Editing an antibody Fv against DsrE

The target is the bacterial sulfur reduction protein DsrE, with this sequence: MKLLFIISTDDPETIYNAMRLANVAVKKGDEVIVFMLGKAVTFEKLPTEPFNFMEQINAFQGDFYV

The starting Fv, numbered sequentially along each of VH and VL: VH: QVQLQESGPGLVKPSETLSLTCTVSGGSISSILNYWGWIRQPPGKGLEWIGSIDYSGSTNYNPSLKSRVTISVDTSKNQFSLKMNSMTAADTAVYYCARFRKRLDEGGDLNRGGGADYWGQGTLVTVSS VL: QSALTQPPSVSGAPGQRVAISCTGSSALFGPGSYIHWYQQLPRTAPKLLIYGNDKRPSGVPDRFSGSQSGTSASLVITGLQPEDEADYFCQSYGRSTGVQVFGTGTKVTVL

A model of the two together, with the target as the first chain:
């Protein structure tokens, strides 16, 4: 399956859960693309506790765009 | 899955330029979480990093080789390339292309501190008259 | 210039534990400069074995483990198998220089 994730929020919990789902899809053999837009382009400066979305991004093996 | 394949001549004359291309399949060279590197290994010796490039054309080079190395990227062909001038017998090696991971560190910076998780099979380049 | 030094060789009998050290300057360790390990079987390309000091890629057996402390890192192989006979390289990234550094390499022999 081909999946596109468009993330446009700066909410760490939403980014974390979207990326966790994207990682599950990659493990299942899906072709996965993630695109960070709008407020999500600031993700590098967002707090990582209690939702460590950076760990999920670092593990992501699909294509990731900003 | 992602695959990398080196292509180019296996024999280069002394003082001439080596030109190699790496073709990437099963993933996009434009993804921002990766960068793309060239590594060489003389027969029976260790691994030497030559340099790396990302989708934007931003490069880092081994300082000992920098004066004669150029790495380029063609995102439309999903390829990146190596040119190395002034080849000598000491440059005889297996040349690998590899995908390196970028890594988000604790400060939130996306840096080139990740490992090389996909490698080409390597191509032997011999420098001989 | 920065270097990562490894022992040239280590050996062990099947089922035993071997450890490979990787040491170098402080610029190659710590936050932003994690240690990665590669296994290279004869006449093949290197394969990522451990990344981020201690993490295993999918498909790497849990008998391989990595650690890092100070200016030293270690790859440990437990339950040594004949197929583990290979060359092993550590690798790091110099934060200030942007340079990738591979270790000197260690040949593991299974007795």
């Amino acid at each position: 399956m081909k999946l596109l994730f468009i993330i446009s929020t700066d909410d760490p919990e939403t980014i974390y859960n979207a990326m966790r789902l994207a990682n599950v899809a990659v493990k299942k053999g899906d072709e996965v693309i993630v695109f960070m837009l709008g407020k999500a382009v600031t993700f590098e400066k967002l707090p990582t506790e209690p939702f460590n979305f950076m760990e999920q991004i670092n593990a992501f093996q699909g294509d990731f765009y900003v | 899955q992602v695959q990398l394949q080196e292509s180019g001549p296996g024999l280069v004359k002394p003082s001439e330029t080596l030109s190699l291309t790496c073709t990437v399949s099963g993933g996009s060279i434009s993804s921002i979480l990766n960068y793309w590197g060239w590594i060489r290994q003389p027969p029976g010796k260790g691994l030497e990093w030559i340099g790396s490039i990302d989708y934007s054309g931003s490069t880092n080079y081994n300082p000992s080789l920098k004066s004669r190395v150029t790495i380029s990227v063609d995102t439309s062909k999903n390829q990146f390339s190596l040119k190395m001038n002034s080849m000598t017998a000491a440059d005889t090696a297996v040349y690998y292309c590899a995908r390196f991971r970028k890594r988000l560190d604790e400060g939130g910076d996306l840096n080139r501190g990740g490992g090389a998780d996909y490698w080409g099979q390597g191509t032997l380049v011999t420098v001989s008259s | 210039q920065s270097a990562l030094t490894q022992p040239p060789s280590v050996s062990g009998a099947p089922g035993q534990r071997v450890a490979i050290s990787c040491t170098g300057s402080s610029a190659l360790f710590g936050p932003g400069s994690y240690i990665h390990w590669y296994q290279q079987l004869p006449r093949t390309a290197p394969k990522l074995l451990i990344y981020g000091n201690d993490k295993r890629p999918s498909g790497v057996p849990d008998r391989f483990s990595g650690s890092q402390s100070g200016t030293s890192a270690s790859l440990v192989i437990t339950g040594l198998q004949p197929e583990d006979e290979a060359d092993y390289f550590c690798q790091s990234y110099g934060r200030s220089t942007g340079v990738q550094v591979f270790g000197t390499g260690t040949k593991v022999t299974v007795l």

All structures and binding effects described here are computed, and none is an experimental observation.

Trial 1. The starting design, our current lead, takes VH S31G and L33D in CDR-H1 and VH R103P and L104Q in CDR-H3. It cannot be placed reliably on the target, so the old residues have no known partners. For this variant, the predicted affinity declines. Its position is just as uncertain, leaving no contacts to explain the loss, and the edits are dropped.

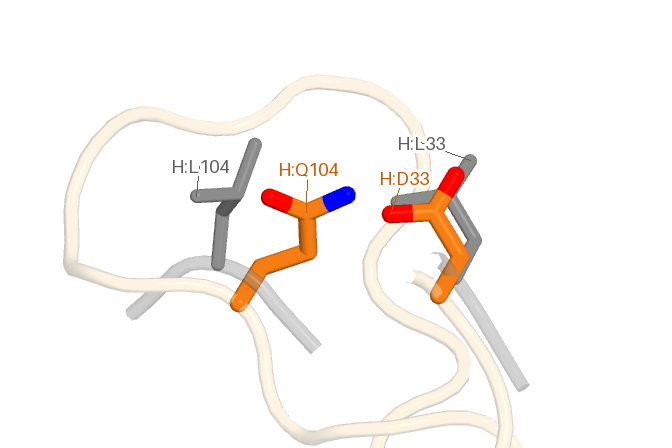
VH L104Q and L33D, with the old binder laid onto the new pose and old side chains in gray, new in orange; target residues would be blue, but none is near enough to draw. Throughout, dashed lines are the polar contacts of just the one model drawn; the discussion ignores those that don't recur across predictions.

Trial 2. VH S31T adds a methyl group and VH L104V shortens an aliphatic side chain, again at positions with no assignable contacts. Given this pair, the binder is expected to bind the target less well. No dependable binding mode emerges, so even these conservative changes cannot be interpreted structurally. The current lead stays.

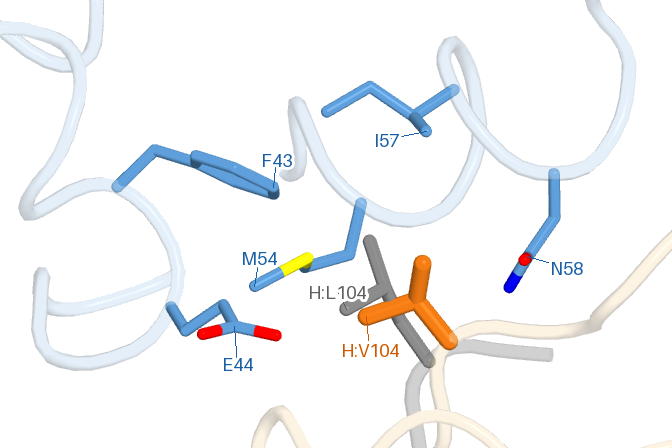
VH L104V with target F43, E44, M54, I57 and N58.

Trial 3. The same residues, still without known partners, change again: VH S31D introduces a negative charge and VH L104I moves the branch closer to the backbone. Against the current lead, the computed result is worse. The placement remains unresolved and offers no explanation, and neither edit is kept.

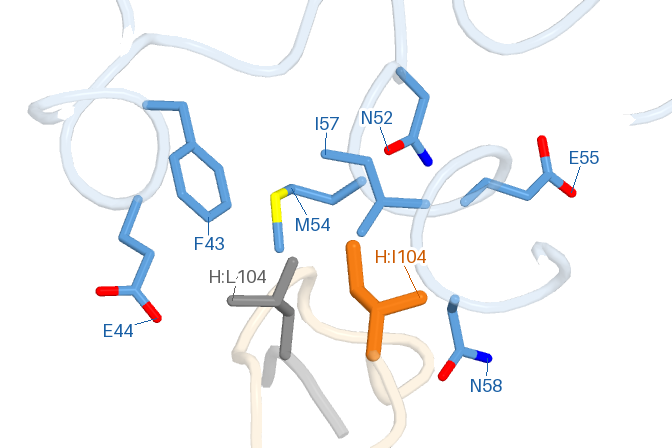
VH L104I with target F43, E44, N52, M54, E55, I57 and N58.

Trial 4. This trial combines VH G27S and I32Q in CDR-H1, VH R101H in CDR-H3 and VL P57A in CDR-L2, none at a residue with established contacts. Following these edits, the modelled complex is more stable, and we now have a pose worth reading. VH S27 hydrogen-bonds to target D63. VH Q32 pairs backbone to backbone with target F64, lies against target Y65 and hydrogen-bonds to the backbone of target V66. VH H101 rests on target N58 and bonds to the backbone of target F60, while VL A57 makes no consistent contact. Target residues 63 to 65 form a strand, and polar groups that satisfy its exposed edge plausibly fix the register of CDR-H1. The credit belongs to the set, which is carried forward as the current lead.

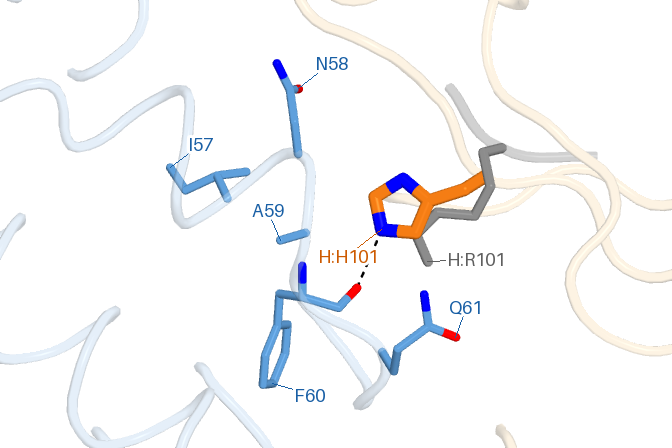
VH R101H with target I57, N58, A59, F60 and Q61.

Trial 5. VH R103G and G108D both fall in CDR-H3, where R103 only grazes target N58 and G108 grazes target E44. The variant's predicted grip is far looser than before, and the defined pose disappears. A carboxylate near target E44 could be repelled, and moving a glycine within this long loop could alter its shape, though the old contacts are too slight to settle the matter. Both edits are discarded.

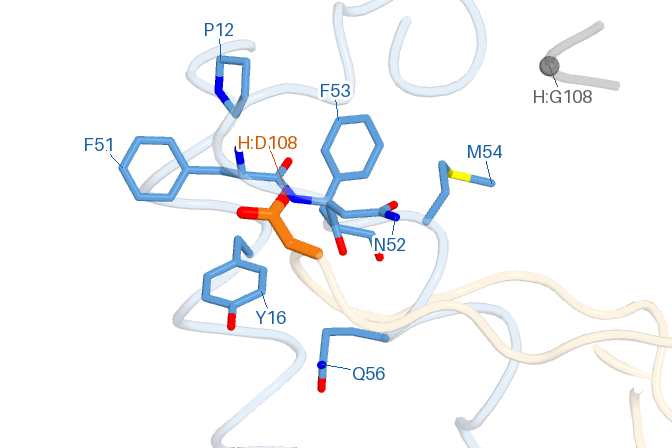
VH G108D, with the variant laid onto the earlier pose, and target P12, Y16, F51, N52, F53, M54 and Q56.

Trial 6. The edits are VH L104V and D117S. VH L104 lies against target M54 and bonds through its backbone to target N58; VH D117 both touches and hydrogen-bonds to target Q61. The variant is predicted to gain affinity. VH V104 keeps the backbone bond and now nestles among target F43, E44, M54 and I57, while VH S117 retains a hydrogen bond to target Q61. The compact valine probably seats better in this largely hydrophobic patch between helices, although the serine may contribute too. L104V was also part of the losing pair in trial 2, so its value may depend on the surrounding sequence. This becomes the current lead.

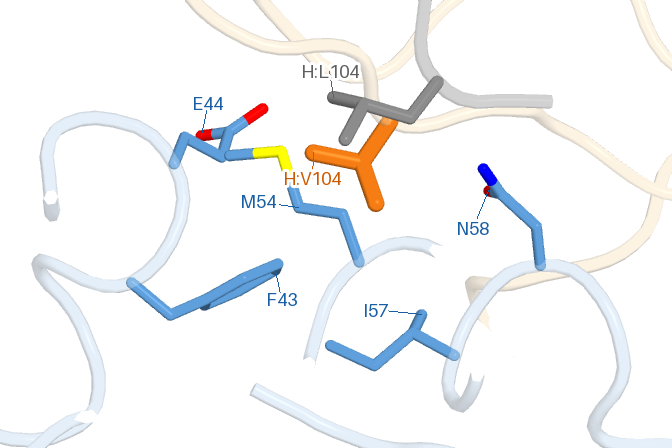
VH L104V with target F43, E44, M54, I57 and N58.

Trial 7. Next come VH S56N in CDR-H2, VH E106D and N111D in CDR-H3, and VL G30A in CDR-L1. Only VH E106 has a regular partner, hydrogen-bonding to target T48. For this variant, the computed affinity falls sharply. None of the new residues holds onto the target: the bond to T48 is gone, and so is a salt bridge from the unedited VH D109 to target K45. Aspartate is a methylene shorter than glutamate and may simply not reach, while the extra charge at VH 111 could disturb the loop. The current lead is unchanged.

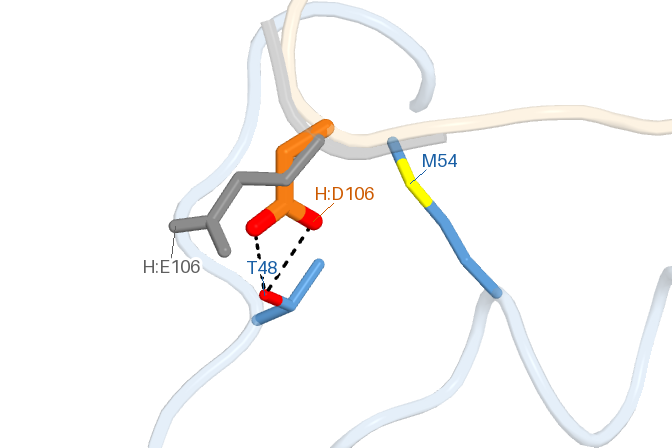
VH E106D with target T48 and M54.

Trial 8. This variant carries VH S28P, D105L and Y118R. VH S28 bonds through its backbone to target D63 and also hydrogen-bonds to target Y65. VH D105 only brushes target M54 and N58, as VH Y118 does target Q61. With these edits, the binder will likely bind much worse, and it no longer settles in one place. Proline has neither a backbone NH nor a hydroxyl, so it is a natural suspect beside the target strand, but the other edits cannot be cleared. None is retained.

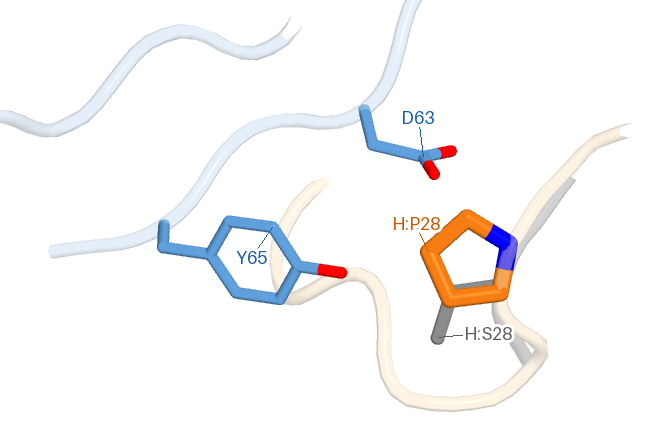
VH S28P, with the variant laid onto the earlier pose, and target D63 and Y65.

Trial 9. Here we have VH S31A, L33P, G108W and D109L. VH S31 sits against target D63 and hydrogen-bonds to the backbone of target F64, and VH L33 packs against target I57, F60 and F64. VH G108 skims target E44, while VH D109 lies close to that like charge and forms a salt bridge with target K45. Compared with the current lead, the prediction is far worse, with no trustworthy pose. The set removes a hydroxyl, a hydrophobic anchor and a pairing charge while forcing bulk onto a glycine site. Any of these might outweigh relief of the repulsion from target E44, and the set is dropped.

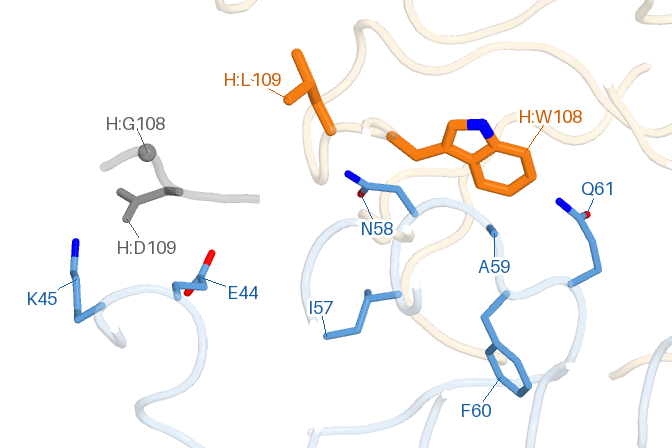
VH D109L and G108W, with the variant laid onto the earlier pose, and target E44, K45, I57, N58, A59, F60 and Q61.

Trial 10. VH S31F and L33H put rings where serine meets target D63 and F64 and leucine meets target I57, F60 and F64. VH R103T shortens a side chain that now leans on target N58. Following these edits, the complex is predicted to be much less stable, and its geometry becomes uncertain. Phenylalanine cannot supply serine's hydrogen bond and may crowd the strand, while polar histidine is probably a poor substitute for leucine on so greasy a surface. The current lead stands.

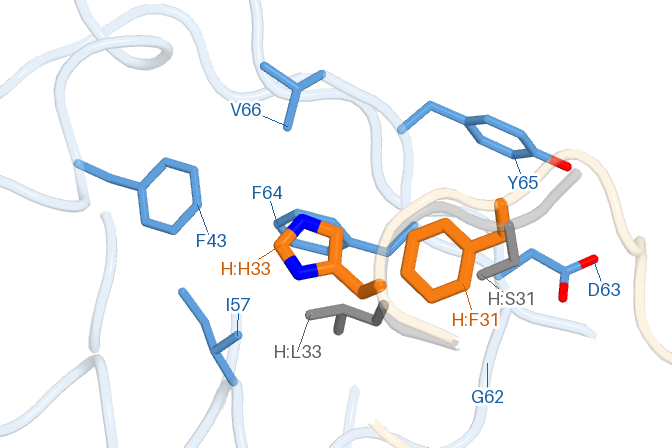
VH S31F and L33H, with the variant laid onto the earlier pose, and target F43, I57, G62, D63, F64, Y65 and V66.

Trial 11. VH S27G, Q32I, H101R and V104L all restore starting residues. In the current lead, VH S27 and Q32 engage the target strand, VH H101 contacts target N58 and F60, and VH V104 occupies the patch around target M54. The modelled grip is far looser than before, and the Fv again lacks a definite placement. VL A57 and VH S117 are still present, so they are evidently insufficient by themselves. The reverted residues matter as a group, though we cannot rank them, and the reversions are rejected.

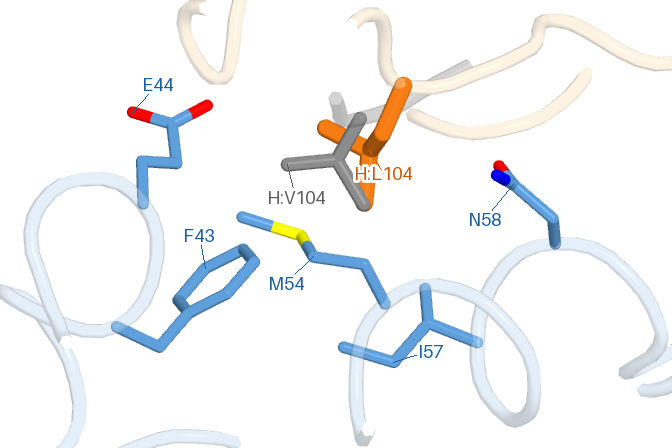
VH V104L with target F43, E44, M54, I57 and N58.

Trial 12. VH S31A removes the hydroxyl from a residue that touches target D63 and bonds to the backbone of target F64. It comes with VH D105V, at the margin of target M54 and N58, and VH Y118F, at the margin of target Q61. This variant is expected to lose affinity. VH A31 still touches target D63 but loses the hydrogen bond, and VH V105 and F118 remain peripheral. Elsewhere, VH L33 leaves target F60, the salt bridge from VH D109 to target K45 breaks, and VH L110 loses its backbone bond to target E44. VH R99 gains a salt bridge to target D63, apparently too little compensation for loosening both loops. The edits are not kept.

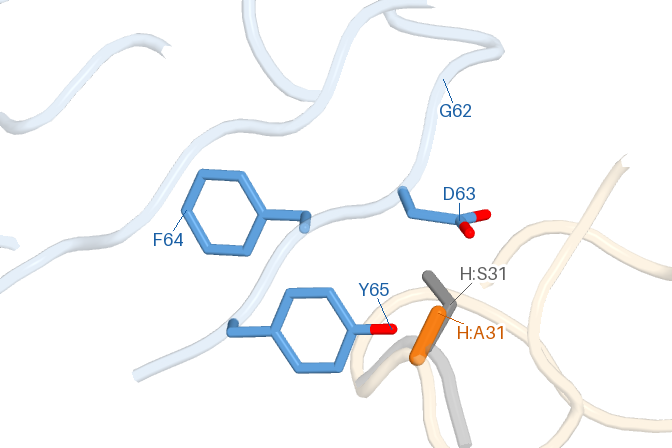
VH S31A with target G62, D63, F64 and Y65.

Trial 13. VH S31T alters that same partner of target D63 and F64. Alongside it are VH G108S, at the fringe of target E44, and VL Q100T in CDR-L3, where the glutamine has no persistent contact. For this variant, the predicted affinity improves. VH T31 preserves serine's contacts, VH S108 stays marginal and VL T100 stays off the target. The differences lie elsewhere: VH R99 gives up a hydrogen bond to target Q61 but gains one to the backbone of target G62 and a salt bridge to target D63, and VH E106 now packs against target T48. Threonine keeps the hydroxyl and favors extended backbone, which may help now that the loop lies along a strand; it brought no evident benefit in trial 2. No single edit can be credited, and all three enter the current lead.

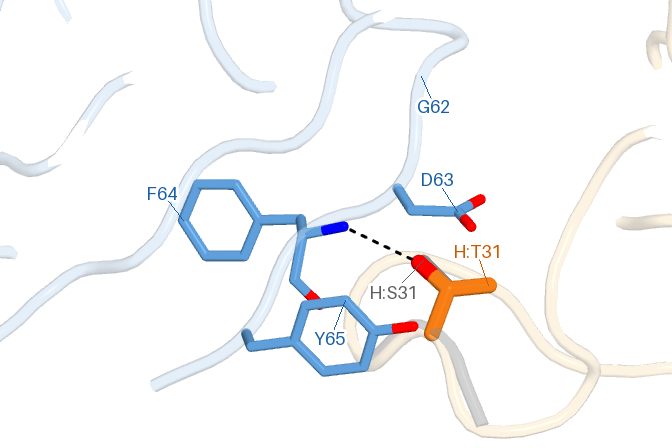
VH S31T with target G62, D63, F64 and Y65.

Trial 14. The edits are VH T31L, Q32V and S117Q. VH T31 and Q32 together run along target D63 to V66, and VH S117 hydrogen-bonds to target Q61. Given this set, the binder will likely bind far more weakly, and no clear pose survives. Leucine and valine have no side-chain groups to offer the target's backbone, and glutamine may be too long for the serine's place. The current lead is retained.

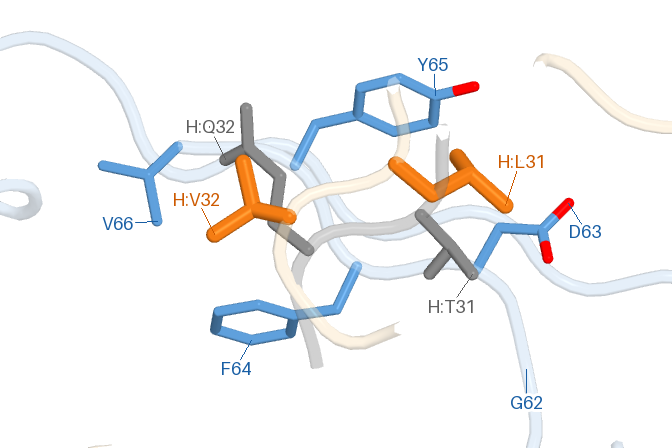
VH T31L and Q32V with target G62, D63, F64, Y65 and V66.

Trial 15. This trial makes VH S28N, R99Q, D105L and E106L. VH S28 bonds to target D63 and Y65, and VH R99 bonds to the backbone of target Q61 and G62 while pairing with D63. VH D105 hardly reaches target M54 and N58, whereas VH E106 packs against and hydrogen-bonds to target T48. Set beside the current lead, the variant is computed to be much worse and cannot be positioned with confidence. Glutamine cannot replace arginine's charge, nor leucine glutamate's hydrogen bond, so lost polar anchors are a reasonable explanation. These edits are set aside.

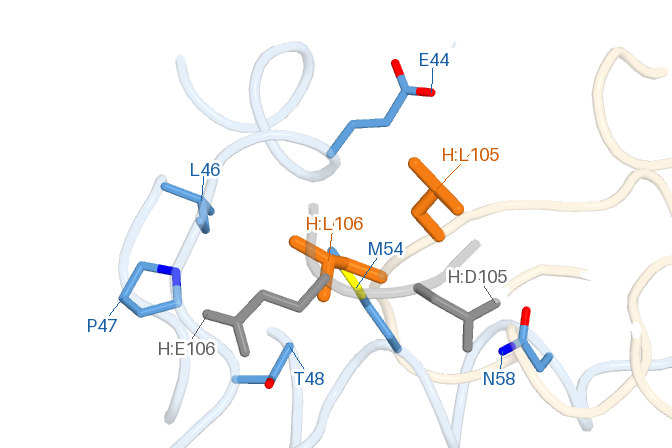
VH E106L and D105L, with the variant laid onto the earlier pose, and target E44, L46, P47, T48, M54 and N58.

Trial 16. VH S27I replaces a hydrogen-bonding partner of target D63, and VH E106K reverses the charge of the residue on target T48. Following these edits, the modelled complex is far less stable, and the binding mode is lost. Isoleucine cannot bond to a carboxylate, and lysine donates hydrogen bonds where glutamate accepts them. Either change could be responsible, and neither is kept.

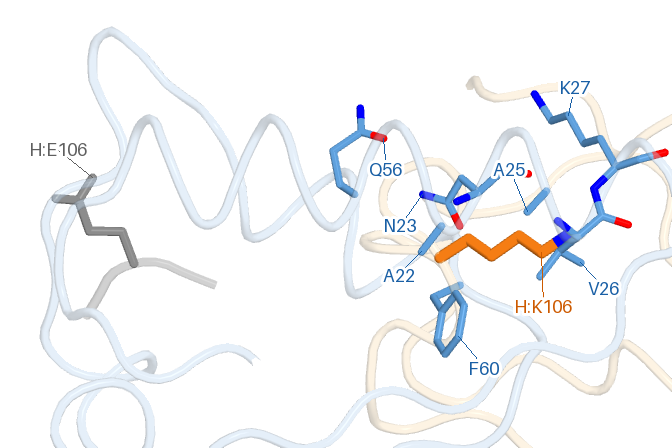
VH E106K, with the variant laid onto the earlier pose, and target A22, N23, A25, V26, K27, Q56 and F60.

The best design is the one from trial 13, with a confidently modelled interface and far better predicted binding than the start. It carries VH G27S, S31T, I32Q, R101H, L104V, G108S and D117S, plus VL P57A and Q100T.

Its sequence is: VH: QVQLQESGPGLVKPSETLSLTCTVSGSSISTQLNYWGWIRQPPGKGLEWIGSIDYSGSTNYNPSLKSRVTISVDTSKNQFSLKMNSMTAADTAVYYCARFHKRVDEGSDLNRGGGASYWGQGTLVTVSS VL: QSALTQPPSVSGAPGQRVAISCTGSSALFGPGSYIHWYQQLPRTAPKLLIYGNDKRASGVPDRFSGSQSGTSASLVITGLQPEDEADYFCQSYGRSTGVTVFGTGTKVTVL

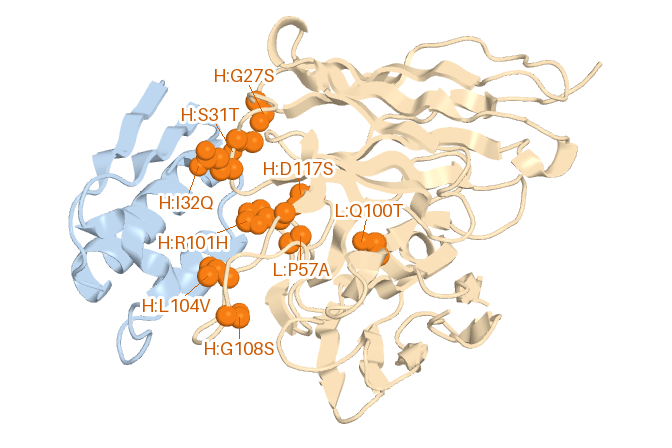
The whole final complex, with the target pale blue, the binder pale orange and side chains that differ from the start as orange spheres.

The predictions favor a binder that meets the target's D63 to Y65 strand with polar groups: small hydroxyl side chains at VH 27, 28 and 31, glutamine at VH 32, and arginine at VH 99 to pair with target D63. Beside these, they favor aliphatic packing, with VH L33 on target I57, F60 and F64 and the compact VH V104 among target F43, M54 and I57.

Around that core, the preferred design has VH H101 and R103 on target N58, a full-length glutamate at VH 106 for target T48, and an acid at VH 109 for target K45. The backbone of VH L110 bonds to target E44, and VH S117 and Y118 meet target Q61. The light chain adds VL Y51 on target A59 and a salt bridge from VL K55 to target E55.

Every edit was tested in combination, so the cautions apply to patterns more firmly than to single residues. The predictions argue against proline in CDR-H1, hydrophobic replacements for its hydrogen-bonding residues, loss of the leucine at VH 33, bulk or negative charge at VH 108, and shortening, neutralizing or reversing the glutamate at VH 106.